A leucine on a loop of the target lay among four side chains of the starting nanobody, whose CDR3 also reached a strand and a helix. The target was a bacterial acyl-ACP thioesterase N-terminal hotdog domain-containing protein.

Target sequence: MERFEKKILVCKDDLDDLQHVNNVRYVQWIQDISKEHWQNVAPKEMKTGILWVVKNHNIDYASSAVLGDTILIKTHIAATKGAISVRCVEMYNNKTNQLLVRSHTEWCLLNALTLKPIRISEAIKEVFVSK

Starting nanobody: QVQLVESGGGLVQAGGSLRLSCAASGRTSGITHMGWFRQAPGKEREFVAVVNVRTGRTDYAHSVKGRFTISRDNAKNTVYLQMNSLKPEDTAVYYCAVLSEIYDDIYKLYWGQGTQVTVSS

Co-folded model of the target and the binder:
């Protein structure tokens, strides 16, 4: 099973007063890779008329990252039920392979006009299955 | 975060009218849509009406078209549902819903606590 990945470089603007990556910044990166994965795998017609909303984030902050670290971010869909897709995101120090963050986010699929939750189709589930 | 305060529910005779209000407060600058859903006992929550706050476009469930009107007071971040010609079938808990863009094309749907509407024959 292949996962969607990207790397980021920790910059000065990412840091809190203790010179570690701000915990809110990790939330932004979780949301960024989630959007990027969907945009990368979904054909244009599949994206029309729907939208994904965040229902909740469950985030474990295991270790800190500091200025100049490269973070390897990996994501995959861990579970799907009804209108809910559960996404796992893991972040590692690229040099040491130390786990920095692990998260599970519930995303709810909505009709973009009515905001009604809609069942995640088999076609949608299949775009997240690595080939 | 967005906080929602609903009011206006109650008991009404069939053929009567009620007006529901929902005021949004907190971080309201990202709000794109405001609307109403309802849930009758033993049934799934269903869409009633929505307004796009930027364009003013509205949409309604088929079952309420011509009887219900959604409107918004932009200055107060308040959405209203005028419910006319009420039927016993309209009996439900009515929920305010607000869609907000929380970060660059990332959206969250916020819900009110619900207000009971009961229509007696």
């Amino acid at each position: 099973m292949e996962r969607f990945e990207k790397k980021i470089l920790v910059c000065k603007d990412d840091l809190d007063d203790l010179q570690h990556v701000n915990n809110v910044r990790y939330v932004q990166w979780i949301q960024d890779i989630s959007k990027e994965h969907w945009q990368n795998v979904a054909p244009k017609e599949m994206k029309t008329g729907i939208l994904w909303v965040v229902k909740n984030h469950n985030i474990d902050y295991a270790s800190s990252a500091v200025l100049g670290d490269t973070i390897l971010i990996k994501t995959h869909i861990a579970a799907t039920k009804g209108a809910i897709s559960v996404r796992c995101v893991e972040m590692y120090n690229n040099k040491t392979n130390q786990l920095l963050v692990r998260s599970h986010t519930e995303w709810c699929l909505l009709n973009a006009l009515t905001l009604k939750p809609i069942r995640i189709s088999e076609a949608i589930k299949e775009v997240f299955v690595s080939k | 975060q967005v906080q929602l305060v609903e009011s206006g529910g109650g008991l009404v005779q069939a053929g009567g009218s009620l007006r529901l209000s929902c005021a949004a407060s907190g971080r309201t600058s990202g709000i794109t849509h405001m609307g109403w859903f309802r849930q009758a006992p033993g049934k799934e929550r269903e869409f009633v009406a929505v307004v796009n706050v930027r364009t003013g476009r509205t949409d309604y469930a088929h079952s309420v078209k011509g009887r219900f009107t959604i409107s918004r007071d932009n200055a107060k971040n308040t959405v209203y549902l005028q419910m006319n010609s009420l039927k016993p079938e309209d009996t439900a808990v009515y929920y305010c819903a607000v869609l907000s863009e929380i970060y660059d094309d990332i959206y969250k749907l916020y819900w009110g606590q619900g207000t009971q509407v009961t229509v007696s024959s």

That leucine, target Leu115, met binder His33, Phe37, Val50 and Leu99. All structures were modelled, and every verdict on binding was predicted from them rather than measured. Numbering is sequential along each chain, not by antibody convention, and residues are the binder's unless marked as the target's.

## Variant 1

Threonine was put in place of CDR3 Leu99, which rested against target Leu51 and Leu115. This was expected to hurt greatly, and no reliable complex emerged. A small, polar side chain probably could not bridge the two leucines.

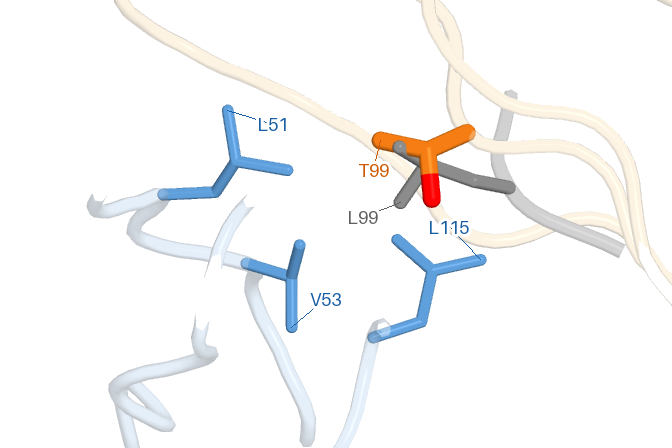
Threonine (orange) in place of Leu99 (gray), with target Leu51, Val53 and Leu115 (blue). The close-ups each come from a single predicted structure, whose polar contacts are dashed; the text counts only contacts that most of the models share.

## Variant 2

Threonine went in place of CDR2 Asp59, which grazed target Leu113 and Thr114, and arginine in place of CDR3 Lys108, which grazed target Val53 and Val54. The pair was expected to help and became the current lead. Both contacts stayed marginal, though removing a charge beside target Leu113 may have contributed.

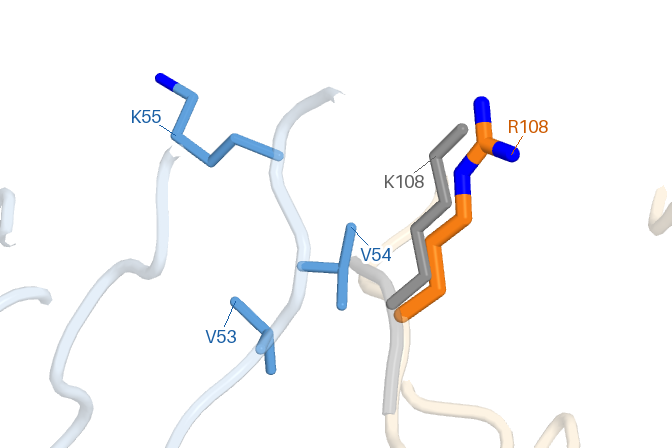
Arginine in place of Lys108, with target Val53, Val54 and Lys55.

## Variant 3

CDR3 received arginine in place of Asp105, tryptophan in place of Tyr107 and isoleucine in place of Leu109. Tyr107 had shared a backbone hydrogen bond with target Val54; Asp105 had brushed target Lys35, and Leu109 target Val53, Leu110 and Leu115. The set was expected to hurt severely and gave no dependable model. Charge repulsion or indole bulk could have been responsible.

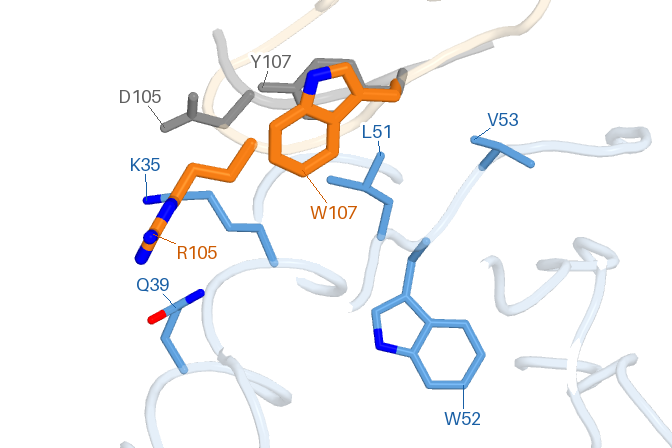
Tryptophan at 107 and arginine at 105, with target Lys35, Leu51 and Trp52.

## Variant 4

Asparagine in place of Leu99, the partner of two target leucines, accompanied tryptophan in place of CDR3 Tyr103, which lay on target Gln28 and hydrogen-bonded to target Asp32. Together they were expected to hurt badly. The binder's position became uncertain, perhaps because both contact patches suffered.

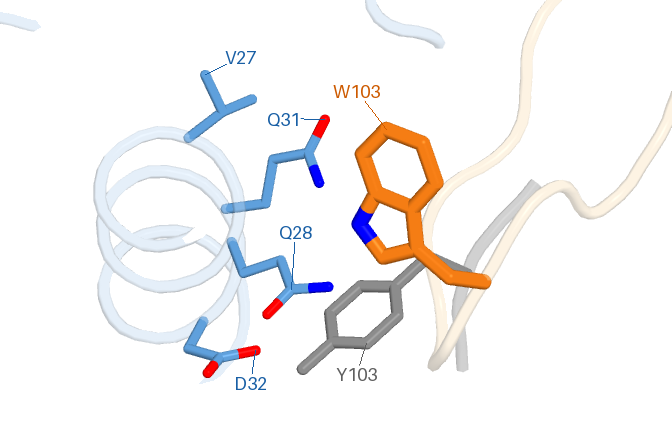
Tryptophan at 103, overlaid on the earlier pose, with target Gln28, Gln31 and Asp32.

## Variant 5

This variant carried asparagine in place of Tyr103, on the target helix, with tryptophan in place of Tyr107 and phenylalanine in place of Arg108, both beside target Val54. It was expected to hurt greatly. Without a trustworthy complex, the cause remained unclear.

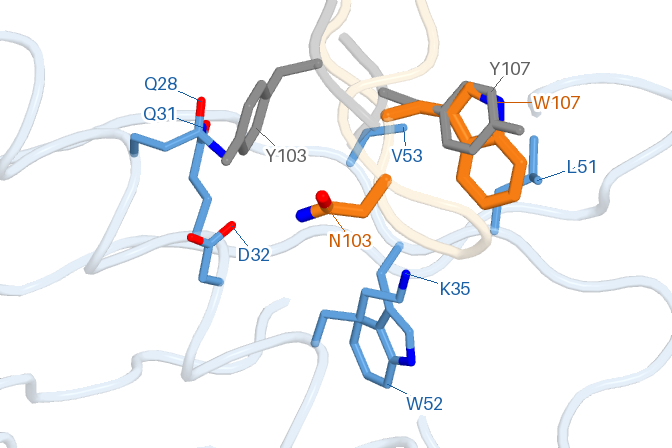
Tryptophan at 107 and asparagine at 103, with target Gln28, Asp32 and Leu51.

## Variant 6

Valine went in place of CDR3 Ile106, which nestled against target Gln31, Lys35 and Trp107. Aspartate in place of Thr59, by the target loop, and tryptophan in place of Tyr107, on the target strand, came with it. The combination was expected to hurt sharply and could not be placed reliably. Every variant with tryptophan at 107 fared poorly, but none isolated it.

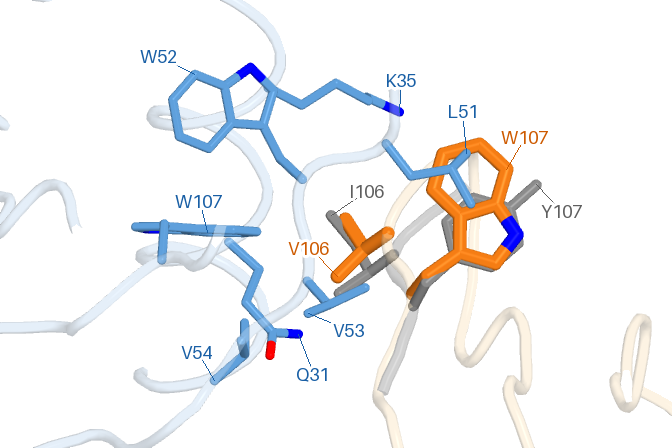
Valine at 106 and tryptophan at 107, with target Gln31, Lys35, Val54 and Trp107.

## Variant 7

Glycine stood in place of CDR2 Val50, which pressed on target Leu115, and methionine in place of Leu109, which skimmed it. These changes were expected to hurt heavily, leaving no convincing binding mode. Glycine plausibly stripped away some of that leucine's hydrophobic cover.

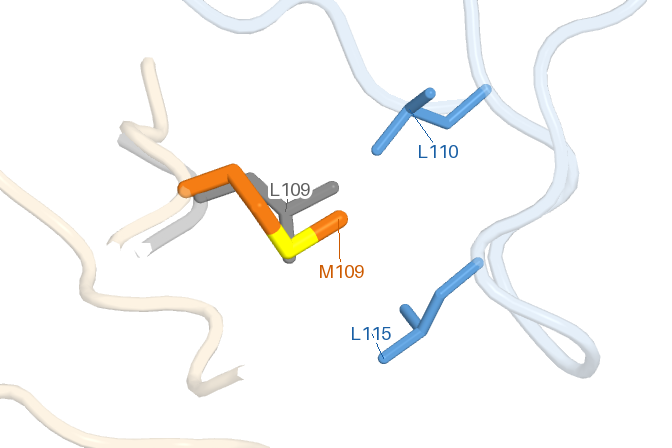
Methionine in place of Leu109, with target Leu110 and Leu115.

## Variant 8

Lysine was introduced in place of CDR1 His33, which lay against target Leu115. Expected to help, it joined the current lead. Lys33 kept that contact and hydrogen-bonded to the backbone of target Ala112, while Tyr107 regained its starting contact with target Leu51. Lysine's long chain probably covered the leucine while delivering its amine to a carbonyl.

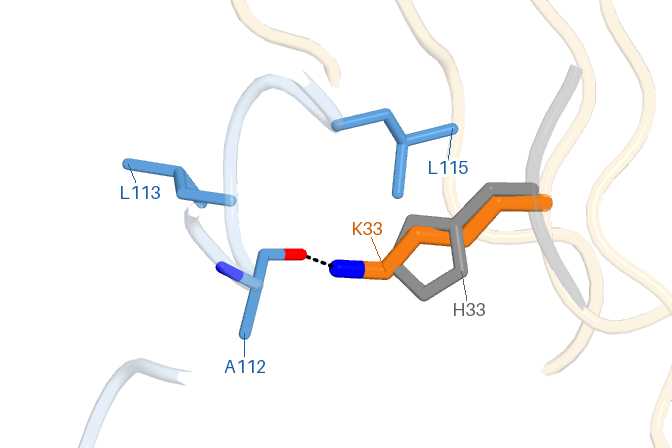
Lysine in place of His33, with target Ala112, Leu113 and Leu115.

## Variant 9

Aspartate in place of Thr59, which now rested on target Leu113, was combined with valine in place of the helix-facing Ile106 and leucine in place of Tyr107, beside target Leu51. The trio was expected to hurt greatly. No reliable structure resulted, possibly because packing thinned at several sites.

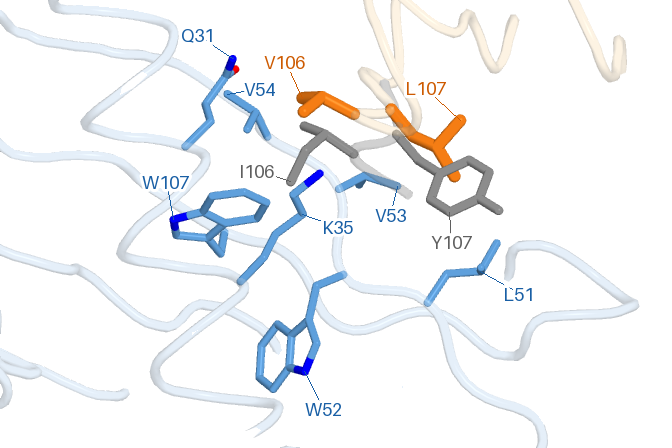
Leucine at 107 and valine at 106, with target Lys35, Leu51 and Trp107.

## Variant 10

Glutamate was tried in place of Leu99, between target Leu51 and Leu115. It was expected to hurt severely, with no credible complex. As with threonine, polarity seemed ill suited here, and burying a charge is costly.

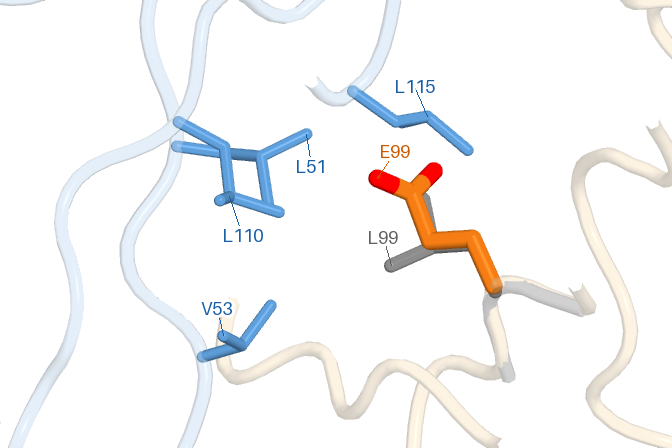
Glutamate at 99, overlaid on the earlier pose, with target Leu51 and Leu115.

## Variant 11

Isoleucine went in place of Leu99, against the target leucines, and proline in place of Tyr103, against the target helix. The pair was expected to hurt badly and left the binding mode unresolved. Proline cannot supply tyrosine's aromatic ring or hydroxyl, so isoleucine was not necessarily at fault.

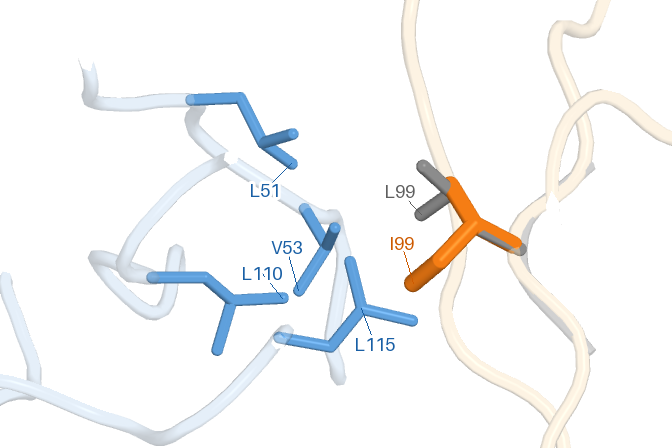
Isoleucine at 99, overlaid on the earlier pose, with target Leu51 and Leu115.

## Variant 12

CDR2 took glycine in place of Arg54 and glutamine in place of Arg57, neither a steady contact, while CDR3 took glycine in place of Asp105, which brushed target Lys35. All three were carried forward, as together they were expected to help. Gln57 grazed target Leu113 and Gly105 grazed target Lys35, contacts too slight to explain the gain.

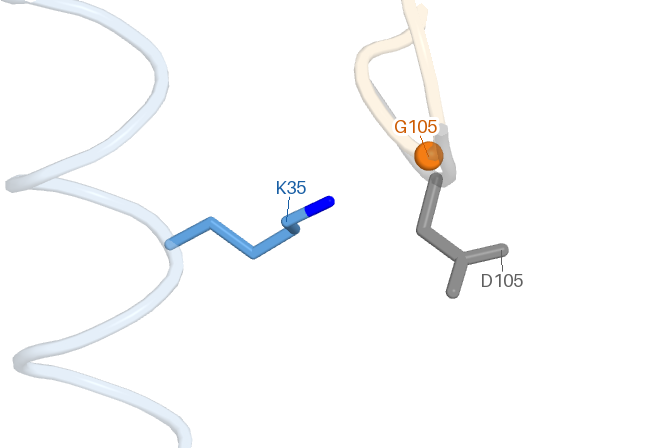
Glycine in place of Asp105, with target Lys35.

## Variant 13

Phenylalanine in place of Thr59, on target Leu113, was paired with threonine in place of Gly105, near target Lys35. This was expected to hurt. Phe59 covered target Leu113 and Thr114, and Thr105 hydrogen-bonded to target Lys35, but Phe47 lost its packing against target Lys116, as did Tyr103 against target Gln31. Those losses may have outweighed the local gains.

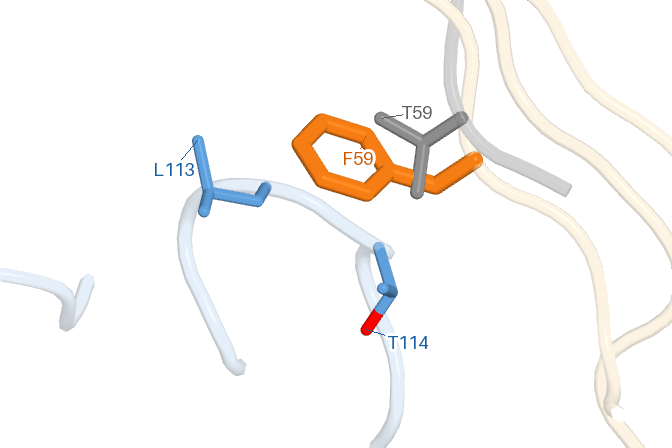
Phenylalanine in place of Thr59, with target Leu113 and Thr114.

## Variant 14

The substitutions were proline in place of the helix-bound Tyr103, glutamate in place of Asp104, which formed a salt bridge with target Lys35, and phenylalanine in place of Arg108, near target Val54. They were expected to hurt greatly. Pro103 merely skimmed target Gln31, Glu104 kept a backbone hydrogen bond but no salt bridge, and Ile106 left target Trp107. Added strand packing by Phe108 and Tyr107 apparently could not compensate.

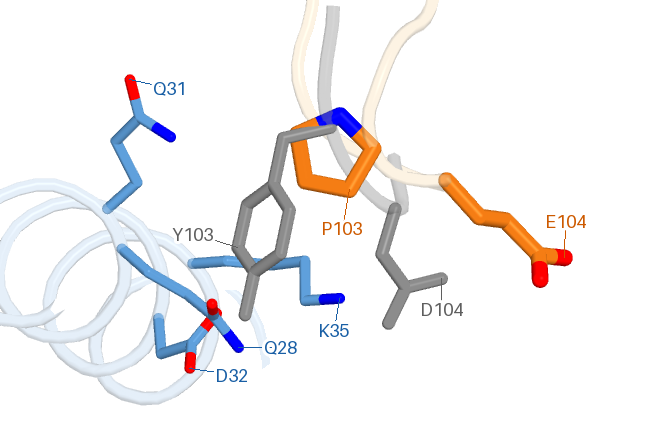
Proline at 103 and glutamate at 104, with target Gln31, Asp32 and Lys35.

## Variant 15

Threonine went in place of Lys33, which bonded to target Ala112, and phenylalanine in place of both Tyr107, on target Leu51, and Leu109, near target Leu110. The set was expected to hurt sharply, and no dependable pose was found. Threonine was probably too short for lysine's hydrogen bond, although either phenylalanine could also have mattered.

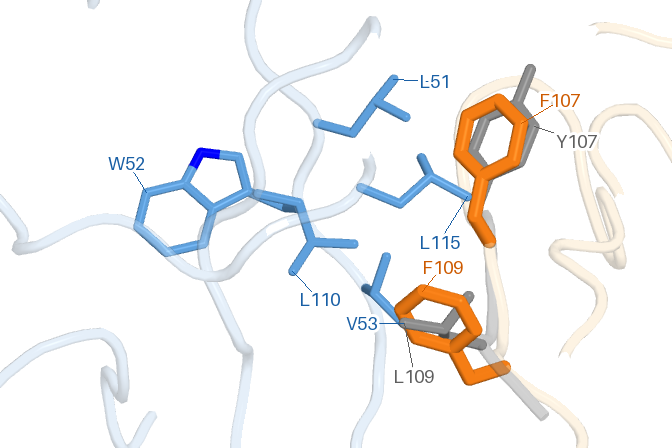
Phenylalanines at 107 and 109, with target Leu51, Leu110 and Leu115.

## Variant 16

Valine was put in place of Arg108, which only lightly touched target Val53 and Val54. This alone was expected to hurt severely, yielding no reliable complex. Such sparse contacts did not explain the loss; an altered CDR3 conformation was one possibility.

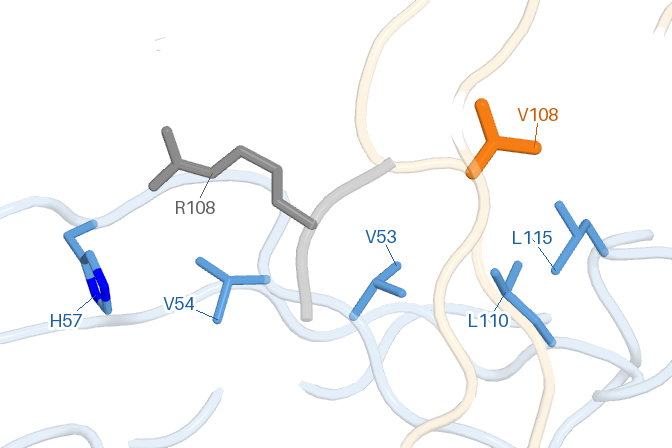
Valine at 108, overlaid on the earlier pose, with target Val53, Val54 and His57.

## Variant 17

Valines stood in place of Ile102, which grazed target Gln31, and Tyr103, which spanned target Gln28, Gln31 and Asp32. They were expected to hurt heavily. Val102 made no steady contact, Val103 scarcely reached target Gln31, and Thr59 slipped off target Leu113. Losing tyrosine's reach and hydrogen bond was the likeliest cause.

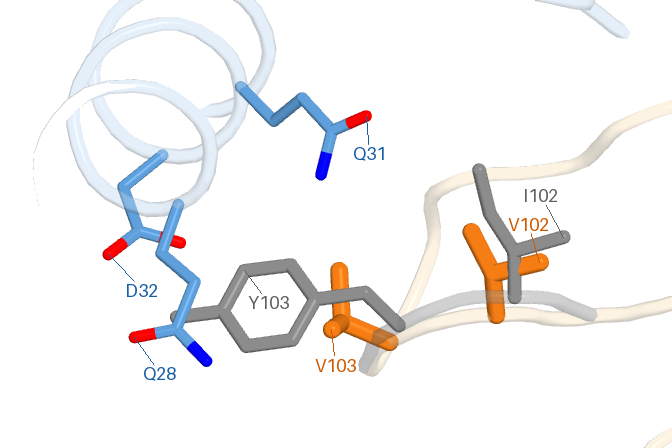
Valines at 102 and 103, with target Gln28, Gln31 and Asp32.

## Variant 18

Aspartate was restored in place of Thr59, which sat against target Leu113. The reversion was expected to hurt greatly. Asp59 only brushed target Thr114, and Phe37 lost its packing against target Lys116. A carboxylate was probably a poor neighbour for the loop's leucine.

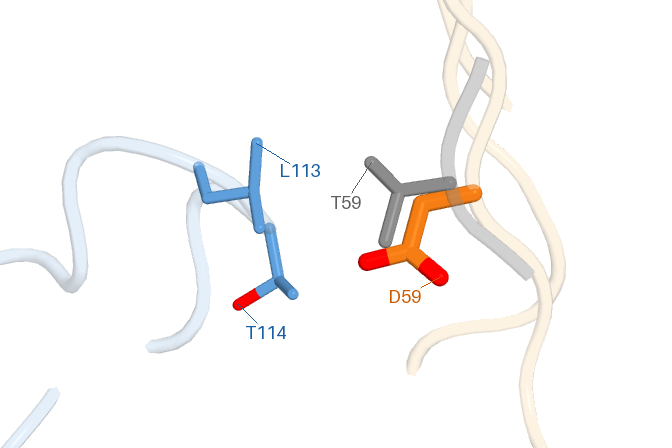
Aspartate in place of Thr59, with target Leu113 and Thr114.

## Final design and preferences of the site

Variant 12 was the best overall, with predicted binding far better than the start. It carried Lys33, Gly54, Gln57, Thr59, Gly105 and Arg108.

Final sequence: QVQLVESGGGLVQAGGSLRLSCAASGRTSGITKMGWFRQAPGKEREFVAVVNVGTGQTTYAHSVKGRFTISRDNAKNTVYLQMNSLKPEDTAVYYCAVLSEIYDGIYRLYWGQGTQVTVSS

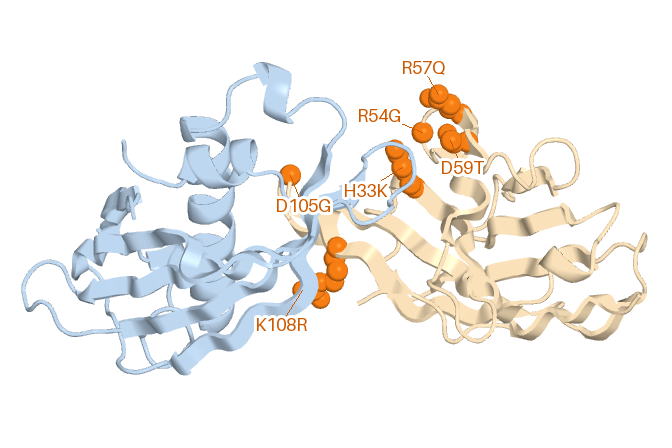
The final complex, with the target pale blue, the binder pale orange and side chains that differ from the start as orange spheres.

At the target loop, the predictions favored hydrophobic cover from Val50, Leu99 and framework Phe37 and Phe47, a long hydrogen-bond donor at 33, and a small, uncharged residue at 59. Along the helix, they favored Tyr103 bonding to target Asp32, Asp104 pairing with target Lys35, and the nonpolar Ile106 alongside. At the strand, they favored Tyr107, with its ring on target Leu51 and its backbone bonded to target Val54, and arginine over valine at 108.

They disfavored polar residues at 99 and aspartate at 59. Every variant replacing Val50, Tyr103, Ile106 or Tyr107 also fared poorly, although none of those substitutions was tested alone. New contacts brought no net predicted benefit when established ones were lost.